Client: The target is an ankyrin repeat protein from Sordariomyceta, and the binder is a nanobody, numbered sequentially along its chain.
Target sequence: MADLRNGPEQDQEHEGAKPSELIIEACRRNNTELLNSVIEECSSPEAAAKLLNEARSVLGNYAYHEAAANGHYEIIDLLLDQEGFECDPINKREGDTPLHSAVRWVNEQGSENQEYGISLIDMMLEAGSDPKIRNKAKLKAADLVNPRNTELRDLIQKAEYVLQNQGDFIDAEEEEDEGPTGSNSDSDFDEEPTNGKKR
Starting nanobody sequence: QVQLQESGGGLVQAGGSLRLSCAASGTTLSSNANGWYRQAPGKERELVAGIRIGGTTNYADSVKSRFTISRDNAKNTVYLQMNSLKPEDTAVYYCAAFDPRNGGTYYWGQGTQVTVSS

The predicted pose of the binder on its target:
């Protein structure tokens, strides 16, 4: 039986376990040690990113979806640290990005996990997750947010607004922004949902 | 090990201004979500202003446009500039930091009293 590439070195965990199965397991369990061991066996950072981007569960979730669906900050941080890692793969069942999966996870948490959930989503957005992608139900990640969680919805919608008004980060005045005028993006609505009758 | 130290509270007349500071040791504030909370007598502690790891800010409705949170990463310090103070802003103000790693941990300062006299 051929395990492509490096064969027996993977036997220390399971005979026959494929690197993609180990990656999915690490992402489900927040096992950073296991994930690092798989990455370290790759011949280059590019090979590692390719393997991480291609790994899928039998249900069609990518590694990032598995980490996000379980709310695993440390694994996501490690994944995003890999140059070339893709932020917006689409899973098979829902058509979700990992950002959608993370929002679903936050919706299931109690208030004691509010700051953790916000920090998780903030990290994903800062790393380049596109909050405007719609799943099969035609919903953006912000559309999934529990209505009472106005802080999370505002965070995601502000990221949507920044992308829309700055055309792929062309010359943003940073978020400290209110300073000079620039454009209408300086008056973005990060406060209450005033539904922004912009102009 | 992690220590947050507030300063800048005190007594001020209505309409006045105060600037609260929170210096941290034992952690890097830029790796945490940071916030100012307040607790008035007989009330529950409430979030006043927050600044996320990525720098995005949020405010309670009661303080919008009057209060500004900021962070100086070089000094490992977070600030709350409070303008146009009202008697109902009277409370103990607490600095907080939230580290999302290892399941999430809050760190709290000891609090500083702000009293706004009419």
């Amino acid at each position: 039986m051929a395990d492509l590439r490096n064969g027996p070195e993977q036997d220390q965990e399971h005979e026959g376990a494929k690197p993609s199965e180990l990656i999915i397991e690490a992402c489900r369990r927040n096992n950073t040690e296991l994930l690092n061991s798989v990455i370290e066996e790759c011949s280059s950072p590019e090979a590692a990113a390719k393997l991480l981007n291609e790994a899928r569960s039998v249900l069609g979730n990518y590694a990032y979806h598995e980490a996000a669906a379980n709310g695993h900050y440390e694994i996501i941080d490690l994944l995003l640290d890999q140059e070339g890692f893709e932020c917006d793969p689409i899973n098979k069942r829902e058509g979700d990005t990992p950002l959608h999966s993370a929002v679903r996870w936050v919706n299931e948490q109690g208030s004691e996990n509010q700051e953790y959930g916000i920090s998780l989503i903030d990290m994903m957005l800062e790393a380049g997750s596109d909050p405007k992608i719609r799943n099969k139900a035609k919903l953006k990640a912000a559309d999934l947010v529990n209505p009472r969680n106005t802080e999370l919805r505002d965070l995601i919608q502000k990221a949507e607004y920044v992308l829309q008004n700055q055309g792929d980060f062309i010359d943003a005045e940073e978020e400290e922004d209110e300073g000079p005028t620039g454009s209408n993006s300086d008056s973005d609505f990060d406060e209450e949902p005033t539904n922004g009758k912009k102009r | 090990q992690v220590q947050l130290q507030e300063s800048g509270g005190g007594l001020v007349q209505a309409g006045g201004s105060l600037r609260l500071s929170c210096a941290a040791s034992g952690t890097t504030l830029s790796s945490n979500a940071n916030g100012w909370y307040r607790q008035a007598p007989g009330k529950e502690r409430e979030l006043v202003a927050g600044i996320r790891i990525g720098g995005t800010t949020n405010y309670a409705d009661s303080v919008k446009s009057r209060f500004t949170i900021s962070r100086d990463n070089a000094k490992n310090t977070v600030y709350l500039q409070m303008n146009s103070l009202k008697p109902e802003d009277t409370a103990v103000y607490y600095c907080a930091a939230f580290d999302p790693r290892n399941g999430g941990t809050y760190y709290w300062g000891q609090g500083t009293q702000v009293t706004v006299s009419s």

Consultant: Everything said here about structure and binding is a structural model's computed prediction, plausible but not confirmed by experiment.

Client: Start with Pro100 in CDR3, which packs against the target's Tyr73 and Ser119. How does P100S look for binding?

Consultant: Poor; predicted binding deteriorates sharply. The model no longer finds a reliable placement for the nanobody, so no contacts can be assigned to Ser100. Serine is small, polar and more flexible than proline, so the loop probably loses both its packing surface and some rigidity. Pro100 stays.

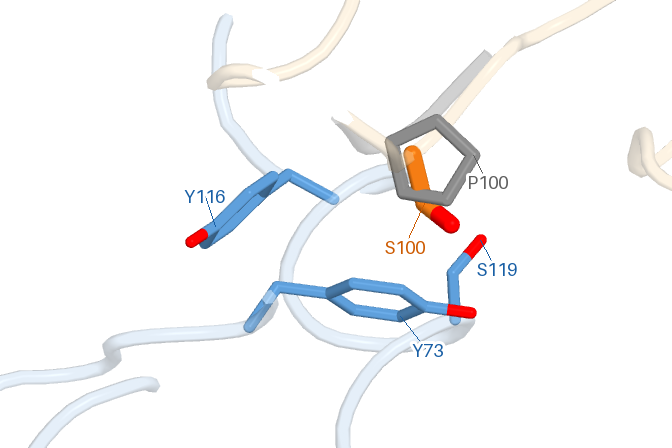
P100S, with the old side chain in gray, the new one in orange and the target's Tyr73, Tyr116 and Ser119 in blue, laid onto the earlier design's pose. These views use one predicted model apiece and draw its polar contacts as dashes; the description keeps to bonds found in a majority of the models.

Client: Further along CDR3, Tyr106 lies against the target's Glu115. Does Y106W sacrifice binding strength?

Consultant: No, predicted strength improves greatly. Trp106 still packs on the target's Glu115, while the nanobody shifts its overall position. Tryptophan's larger aromatic surface may cover this spot better, though the listed contact is the same and doesn't explain so large a gain. Y106W joins the baseline.

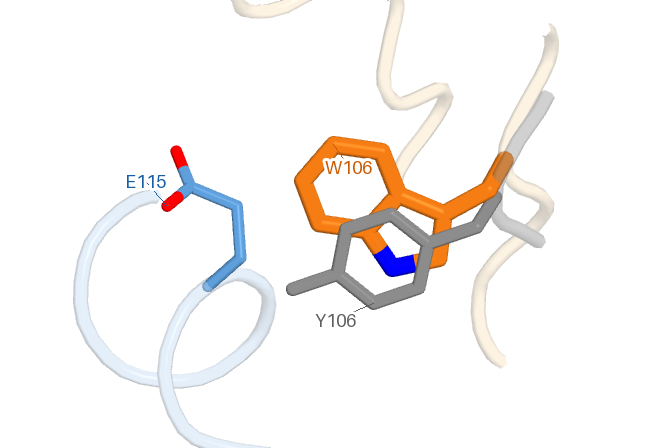
Y106W beside the target's Glu115.

Client: Ala33 in CDR1 only grazes the target's Glu115 and Ser119. Summarise the binding consequence of the A33D mutant for the target.

Consultant: Much reduced binding, by prediction. The modelled complex loses its dependable arrangement. Aspartate puts a negative charge near the target's Glu115, also negative, so repulsion is a likely cause. The baseline keeps Ala33.

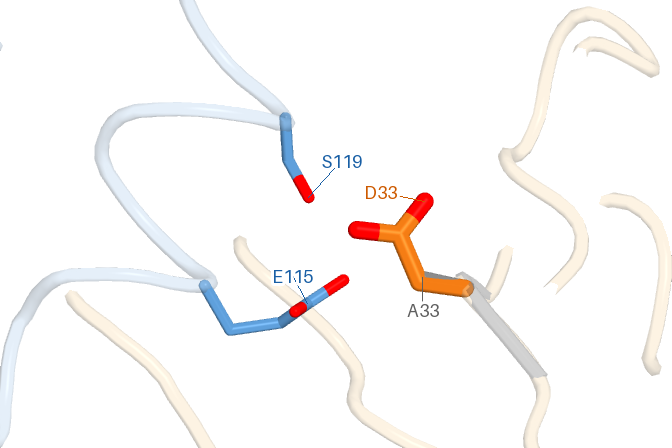
A33D near the target's Glu115 and Ser119, laid onto the earlier design's pose.

Client: Gly54 in CDR2 has no side chain, but its backbone hydrogen-bonds to the target's Asp122. Is the G54Y mutant predicted to bind the target more strongly?

Consultant: Yes, it appears to bind more strongly, by a plain margin. The backbone hydrogen bond gives way to packing by Tyr54 on the target's Asp122, Met123 and Glu126, and the pose shifts. A large aromatic side chain probably offers contact surface that glycine cannot. G54Y is carried forward with Trp106.

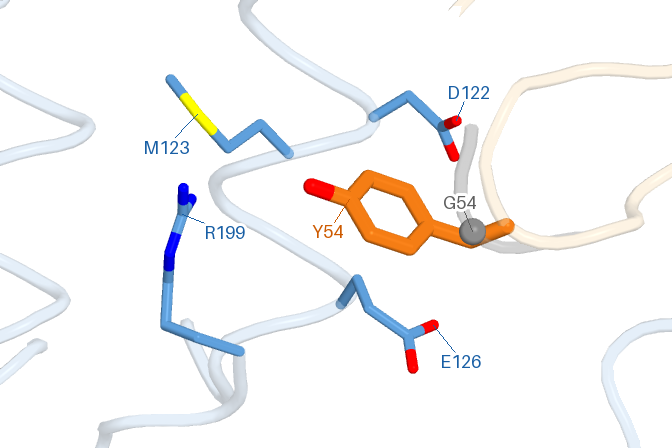
G54Y with the target's Asp122, Met123, Glu126 and Arg199.

Client: Asn58, also in CDR2, scarcely reaches the target's Glu151. Does N58R represent an improvement in binding to the target?

Consultant: No; predicted binding is neither better nor worse. Arg58 forms salt bridges with the target's Glu115 and Glu151 and packs on Glu151. Meanwhile, the binder's Arg52 loses its own salt bridge with Glu115 and gains packing on the target's Leu155. One arginine may simply be replacing another at Glu115, leaving little net gain. Asn58 remains in the baseline.

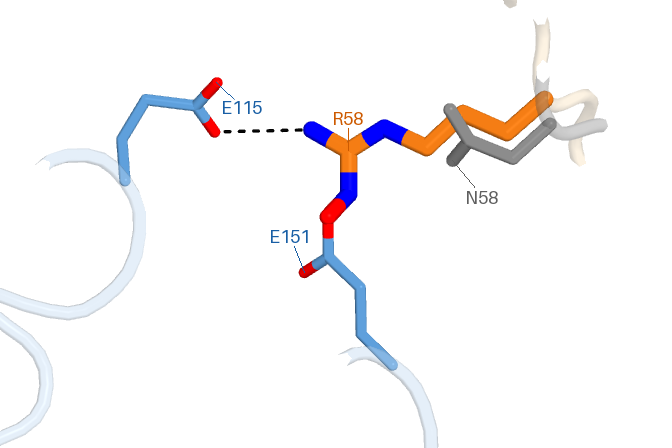
N58R with the target's Glu115 and Glu151.

Client: Back to position 106, where the baseline now has Trp106 against the target's Glu115. How does W106V look for binding?

Consultant: Poor; a large loss is predicted. The substitution leaves no trustworthy placement of the nanobody on the target. Valine is much smaller and has no aromatic ring, so it probably cannot replace the surface that tryptophan supplies. Trp106 stays.

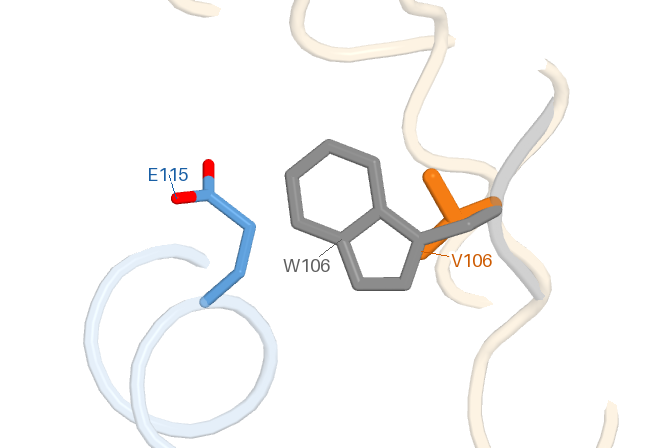
W106V beside the target's Glu115, laid onto the earlier design's pose.

Client: Arg52 in CDR2 makes salt bridges with the target's Glu115 and Glu151 and packs on Ile118 and Asp122. Does R52L sacrifice binding strength?

Consultant: No, strength plainly improves in the prediction. The salt bridges disappear, but Leu52 keeps the packing on the target's Ile118 and Asp122 and adds Leu155 as the pose shifts. A nonpolar side chain probably suits Ile118 and Leu155 well enough to outweigh the lost charge pairs. R52L enters the baseline.

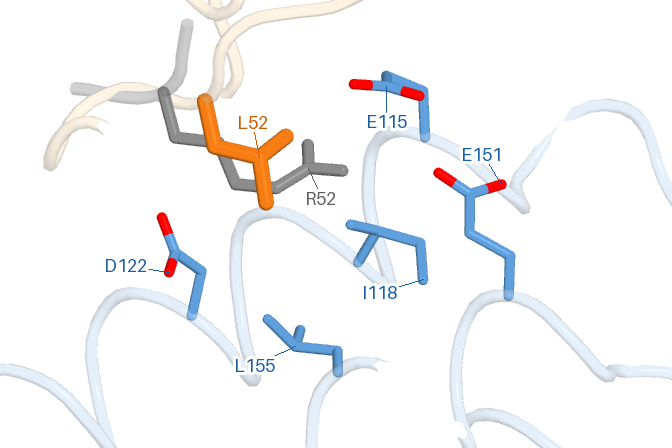
R52L with the target's Glu115, Ile118, Asp122, Glu151 and Leu155.

Client: The baseline now carries Leu52, Tyr54 and Trp106. Summarise the binding consequence of the A33D mutant in this new setting.

Consultant: Strongly reduced binding is predicted here too. Ala33 still makes only slight contact with the target's Glu115 and Ser119, and replacing it with aspartate again leaves the binding pose unresolved. The same inference holds: a negative charge is poorly placed near Glu115. Ala33 is retained.

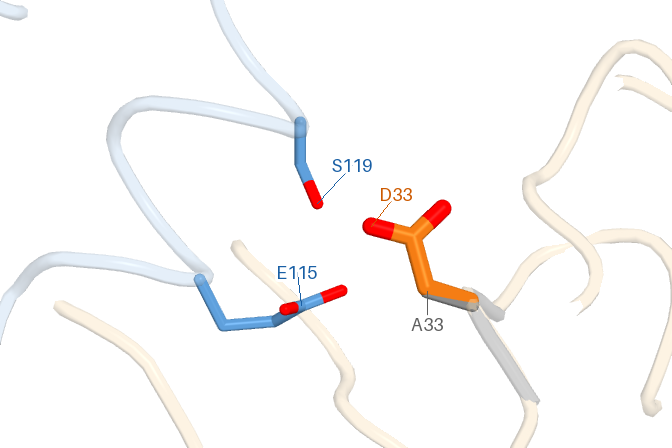
A33D in the updated baseline, near the target's Glu115 and Ser119, laid onto the earlier design's pose.

Client: Arg101 in CDR3 packs on the target's Tyr73. Is the R101Y mutant predicted to bind more strongly?

Consultant: No, it appears comparable. Tyr101 keeps the packing on the target's Tyr73, extends it to Glu74 and hydrogen-bonds to Asp77, with a shift in pose. Tyrosine can both stack and hydrogen-bond, yet these extra contacts bring no predicted gain, and the contacts don't show why. Arg101 stays for now.

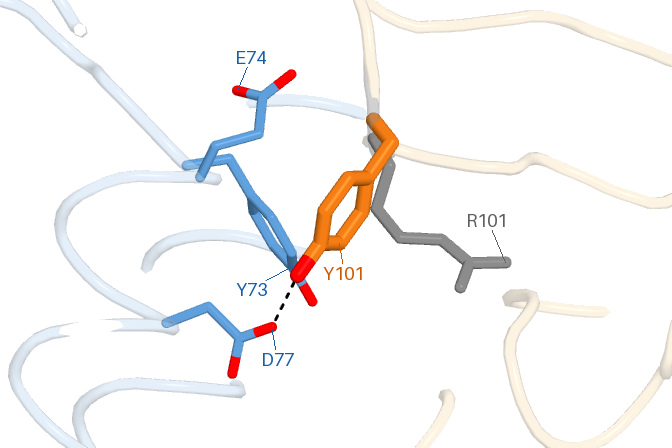
R101Y with the target's Tyr73, Glu74 and Asp77.

Client: Tyr54 packs on the target's Asp122, Met123 and Glu126. Does Y54N represent an improvement in binding to the target?

Consultant: No, a marked regression in the prediction. With Asn54, the model cannot settle how the two proteins meet. Asparagine is smaller, polar and not aromatic, so it probably gives up much of tyrosine's packing. Tyr54 is kept.

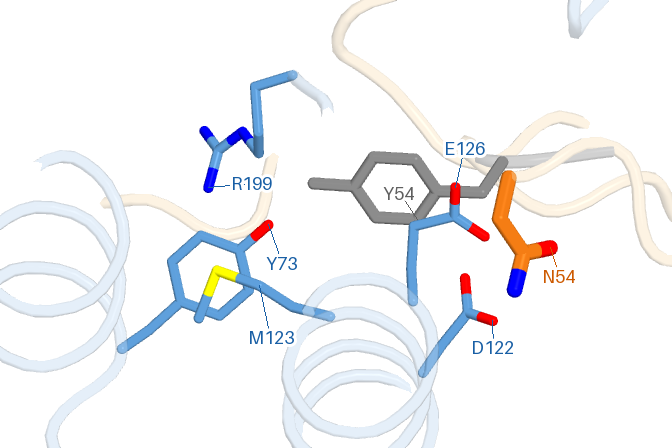
Y54N with the target's Tyr73, Asp122, Met123, Glu126 and Arg199, laid onto the earlier design's pose.

Client: Serine was tried at position 100; leucine is greasier and bulkier. How does P100L look for binding?

Consultant: Poor; predicted binding falls steeply. Pro100's packing on the target's Tyr73 and Ser119 is not replaced by any contact that can be relied on. Since leucine is nonpolar, greasiness alone seems insufficient here; proline's rigidity may matter, which would also fit the serine result. The baseline keeps Pro100.

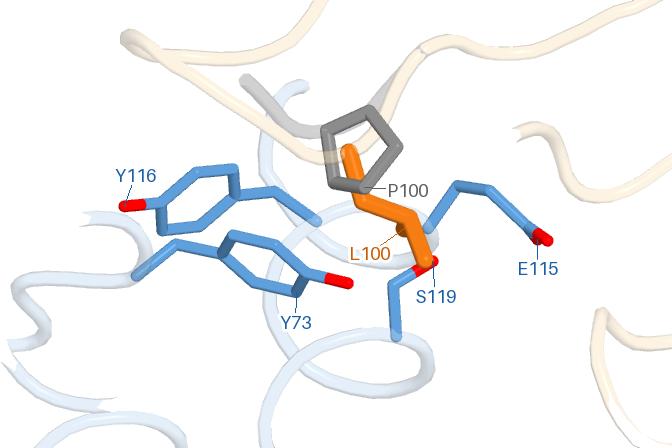
P100L with the target's Tyr73, Glu115, Tyr116 and Ser119, laid onto the earlier design's pose.

Client: What about another small residue at position 54? Does Y54T sacrifice binding strength?

Consultant: Yes, much of the predicted strength is sacrificed. Thr54 yields no dependable pose, so the fate of the contacts with the target's Asp122, Met123 and Glu126 is unknown. Like asparagine, threonine lacks tyrosine's broad aromatic surface, the likeliest reason for the loss. Tyr54 stays.

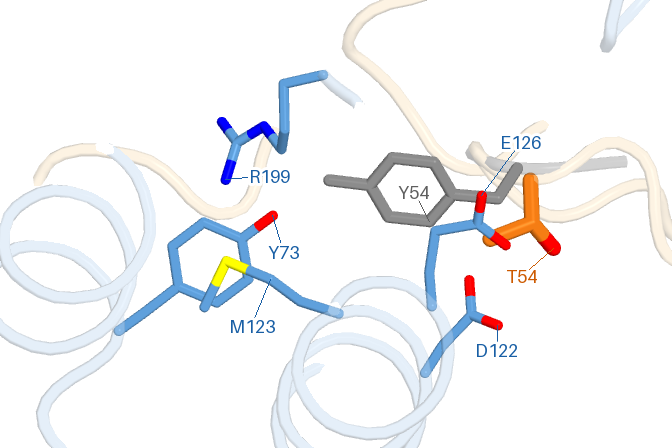
Y54T with the target's Tyr73, Asp122, Met123, Glu126 and Arg199, laid onto the earlier design's pose.

Client: Phe98 in CDR3 packs on the target's Glu115 and Tyr116. Summarise the binding consequence of the F98W mutant.

Consultant: Far weaker binding is predicted. The model fails to hold the nanobody in a well-defined position. Tryptophan is also aromatic but larger, so the space around Phe98 may be too tight for it. Phe98 remains.

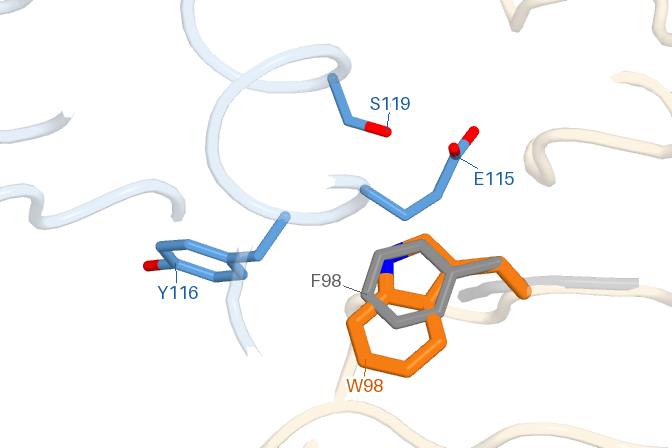
F98W with the target's Glu115, Tyr116 and Ser119, laid onto the earlier design's pose.

Client: Now three substitutions together: L52R + N58S + F98G. Is this mutant predicted to bind more strongly?

Consultant: No, it appears to bind far more weakly. Before the change, Leu52 packs on the target's Ile118, Asp122 and Leu155, Phe98 packs on Glu115 and Tyr116, and Asn58 barely meets Glu151. Afterwards, none of the three positions has a contact that can be trusted. Losing both nonpolar side chains is a plausible cause, but the combination cannot show which substitution does the damage. None is adopted.

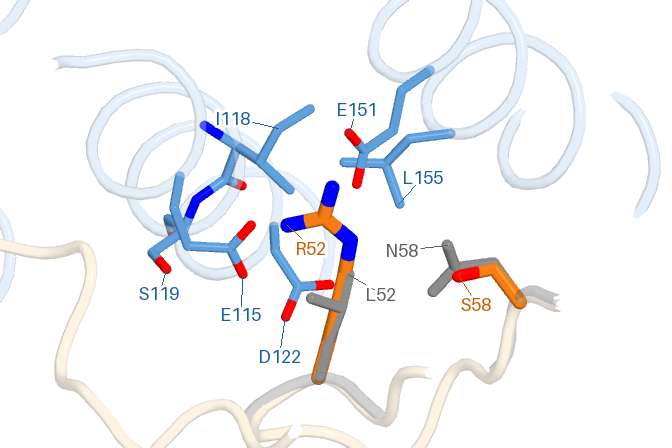
L52R and N58S from the triple mutant, with the target's Glu115, Ile118, Ser119, Asp122, Glu151 and Leu155, laid onto the earlier design's pose.

Client: Asn102 in CDR3 hydrogen-bonds to the target's Glu74 through its backbone. Does N102G represent an improvement in binding to the target?

Consultant: No; predicted binding is neither better nor worse. Gly102 keeps the backbone hydrogen bond to the target's Glu74 despite a shift in pose. As that bond doesn't use the asparagine side chain, removing the side chain probably costs little. Asn102 stays in the baseline.

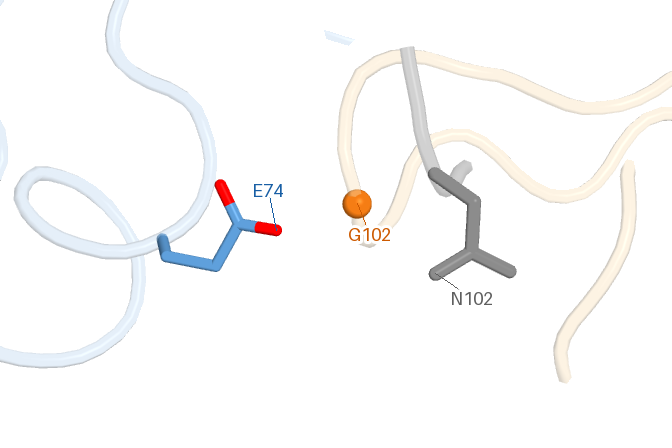
N102G beside the target's Glu74.

Client: Another triple: A33D + N58R + R101Y, on the baseline with Leu52, Tyr54 and Trp106. How does it look for binding?

Consultant: Promising: predicted binding plainly improves. Asp33 packs on the target's Glu115 despite the like charges and hydrogen-bonds to Ser119. Arg58 forms salt bridges with Glu115 and Glu151 and packs on Ile118 and Glu151. Tyr101 packs on Tyr73 and Glu74 and hydrogen-bonds to Asp77. Elsewhere, the binder's Thr56 gains a hydrogen bond to Asp122, while Tyr54 loses packing on Asp122 and Pro100 loses it on Ser119. Arg58's positive charge may offset the crowding of negative charge around Asp33, but no single substitution can be credited. All three are carried forward.

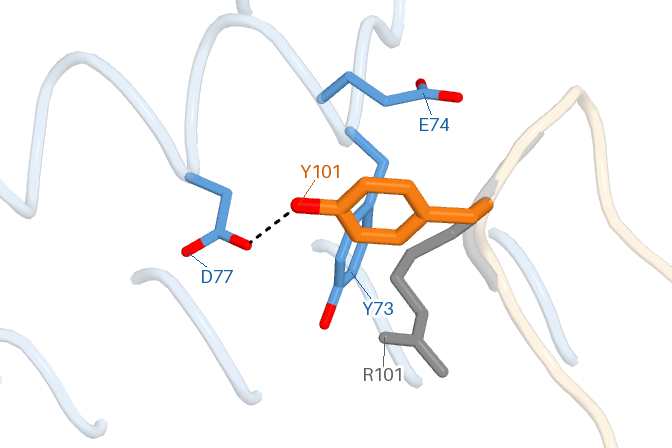
R101Y from the triple mutant, with the target's Tyr73, Glu74 and Asp77.

Client: Which design is the best overall, and what is its sequence?

Consultant: This last mutant, predicted to bind far more strongly than the starting nanobody. It combines A33D + R52L + G54Y + N58R + R101Y + Y106W.
Final nanobody sequence: QVQLQESGGGLVQAGGSLRLSCAASGTTLSSNDNGWYRQAPGKERELVAGILIYGTTRYADSVKSRFTISRDNAKNTVYLQMNSLKPEDTAVYYCAAFDPYNGGTWYWGQGTQVTVSS

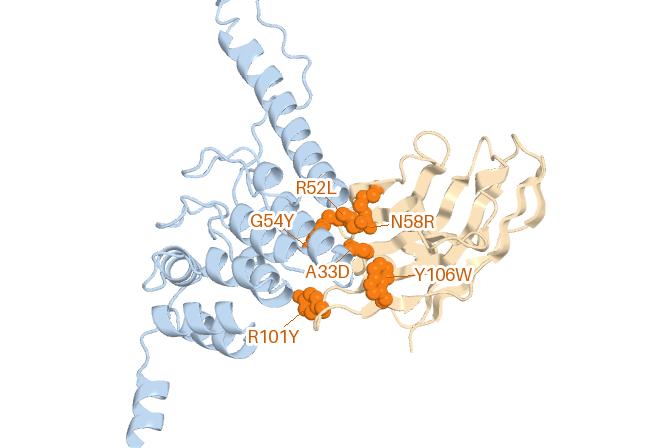
The whole final complex, with the target in pale blue, the nanobody in pale orange and the side chains that differ from the start as orange spheres.

Client: What does this target want from a binder?

Consultant: The predictions favor a CDR3 that keeps Pro100 against the target's Tyr73 and Phe98 against Glu115 and Tyr116. Serine and leucine both fail at 100, and tryptophan fails at 98. Position 106 favors a broad aromatic: tryptophan over tyrosine, with valine to be avoided.

In CDR2, position 52 favors nonpolar leucine over arginine, near the target's Ile118. Position 54 favors tyrosine, near Met123 and Glu126; glycine is workable in an earlier baseline, but asparagine and threonine fail once tyrosine is in place.

The target's surface is rich in acidic residues, so a positive side chain at 58 can pair with Glu115 and Glu151, though arginine alone brings no predicted gain. Aspartate at 33 is best avoided by itself; it is accepted only alongside Arg58 and Tyr101, and which of them helps is unresolved. Position 101 takes arginine or tyrosine about equally when changed alone. Position 102 contributes through its backbone, so its side chain appears to matter little.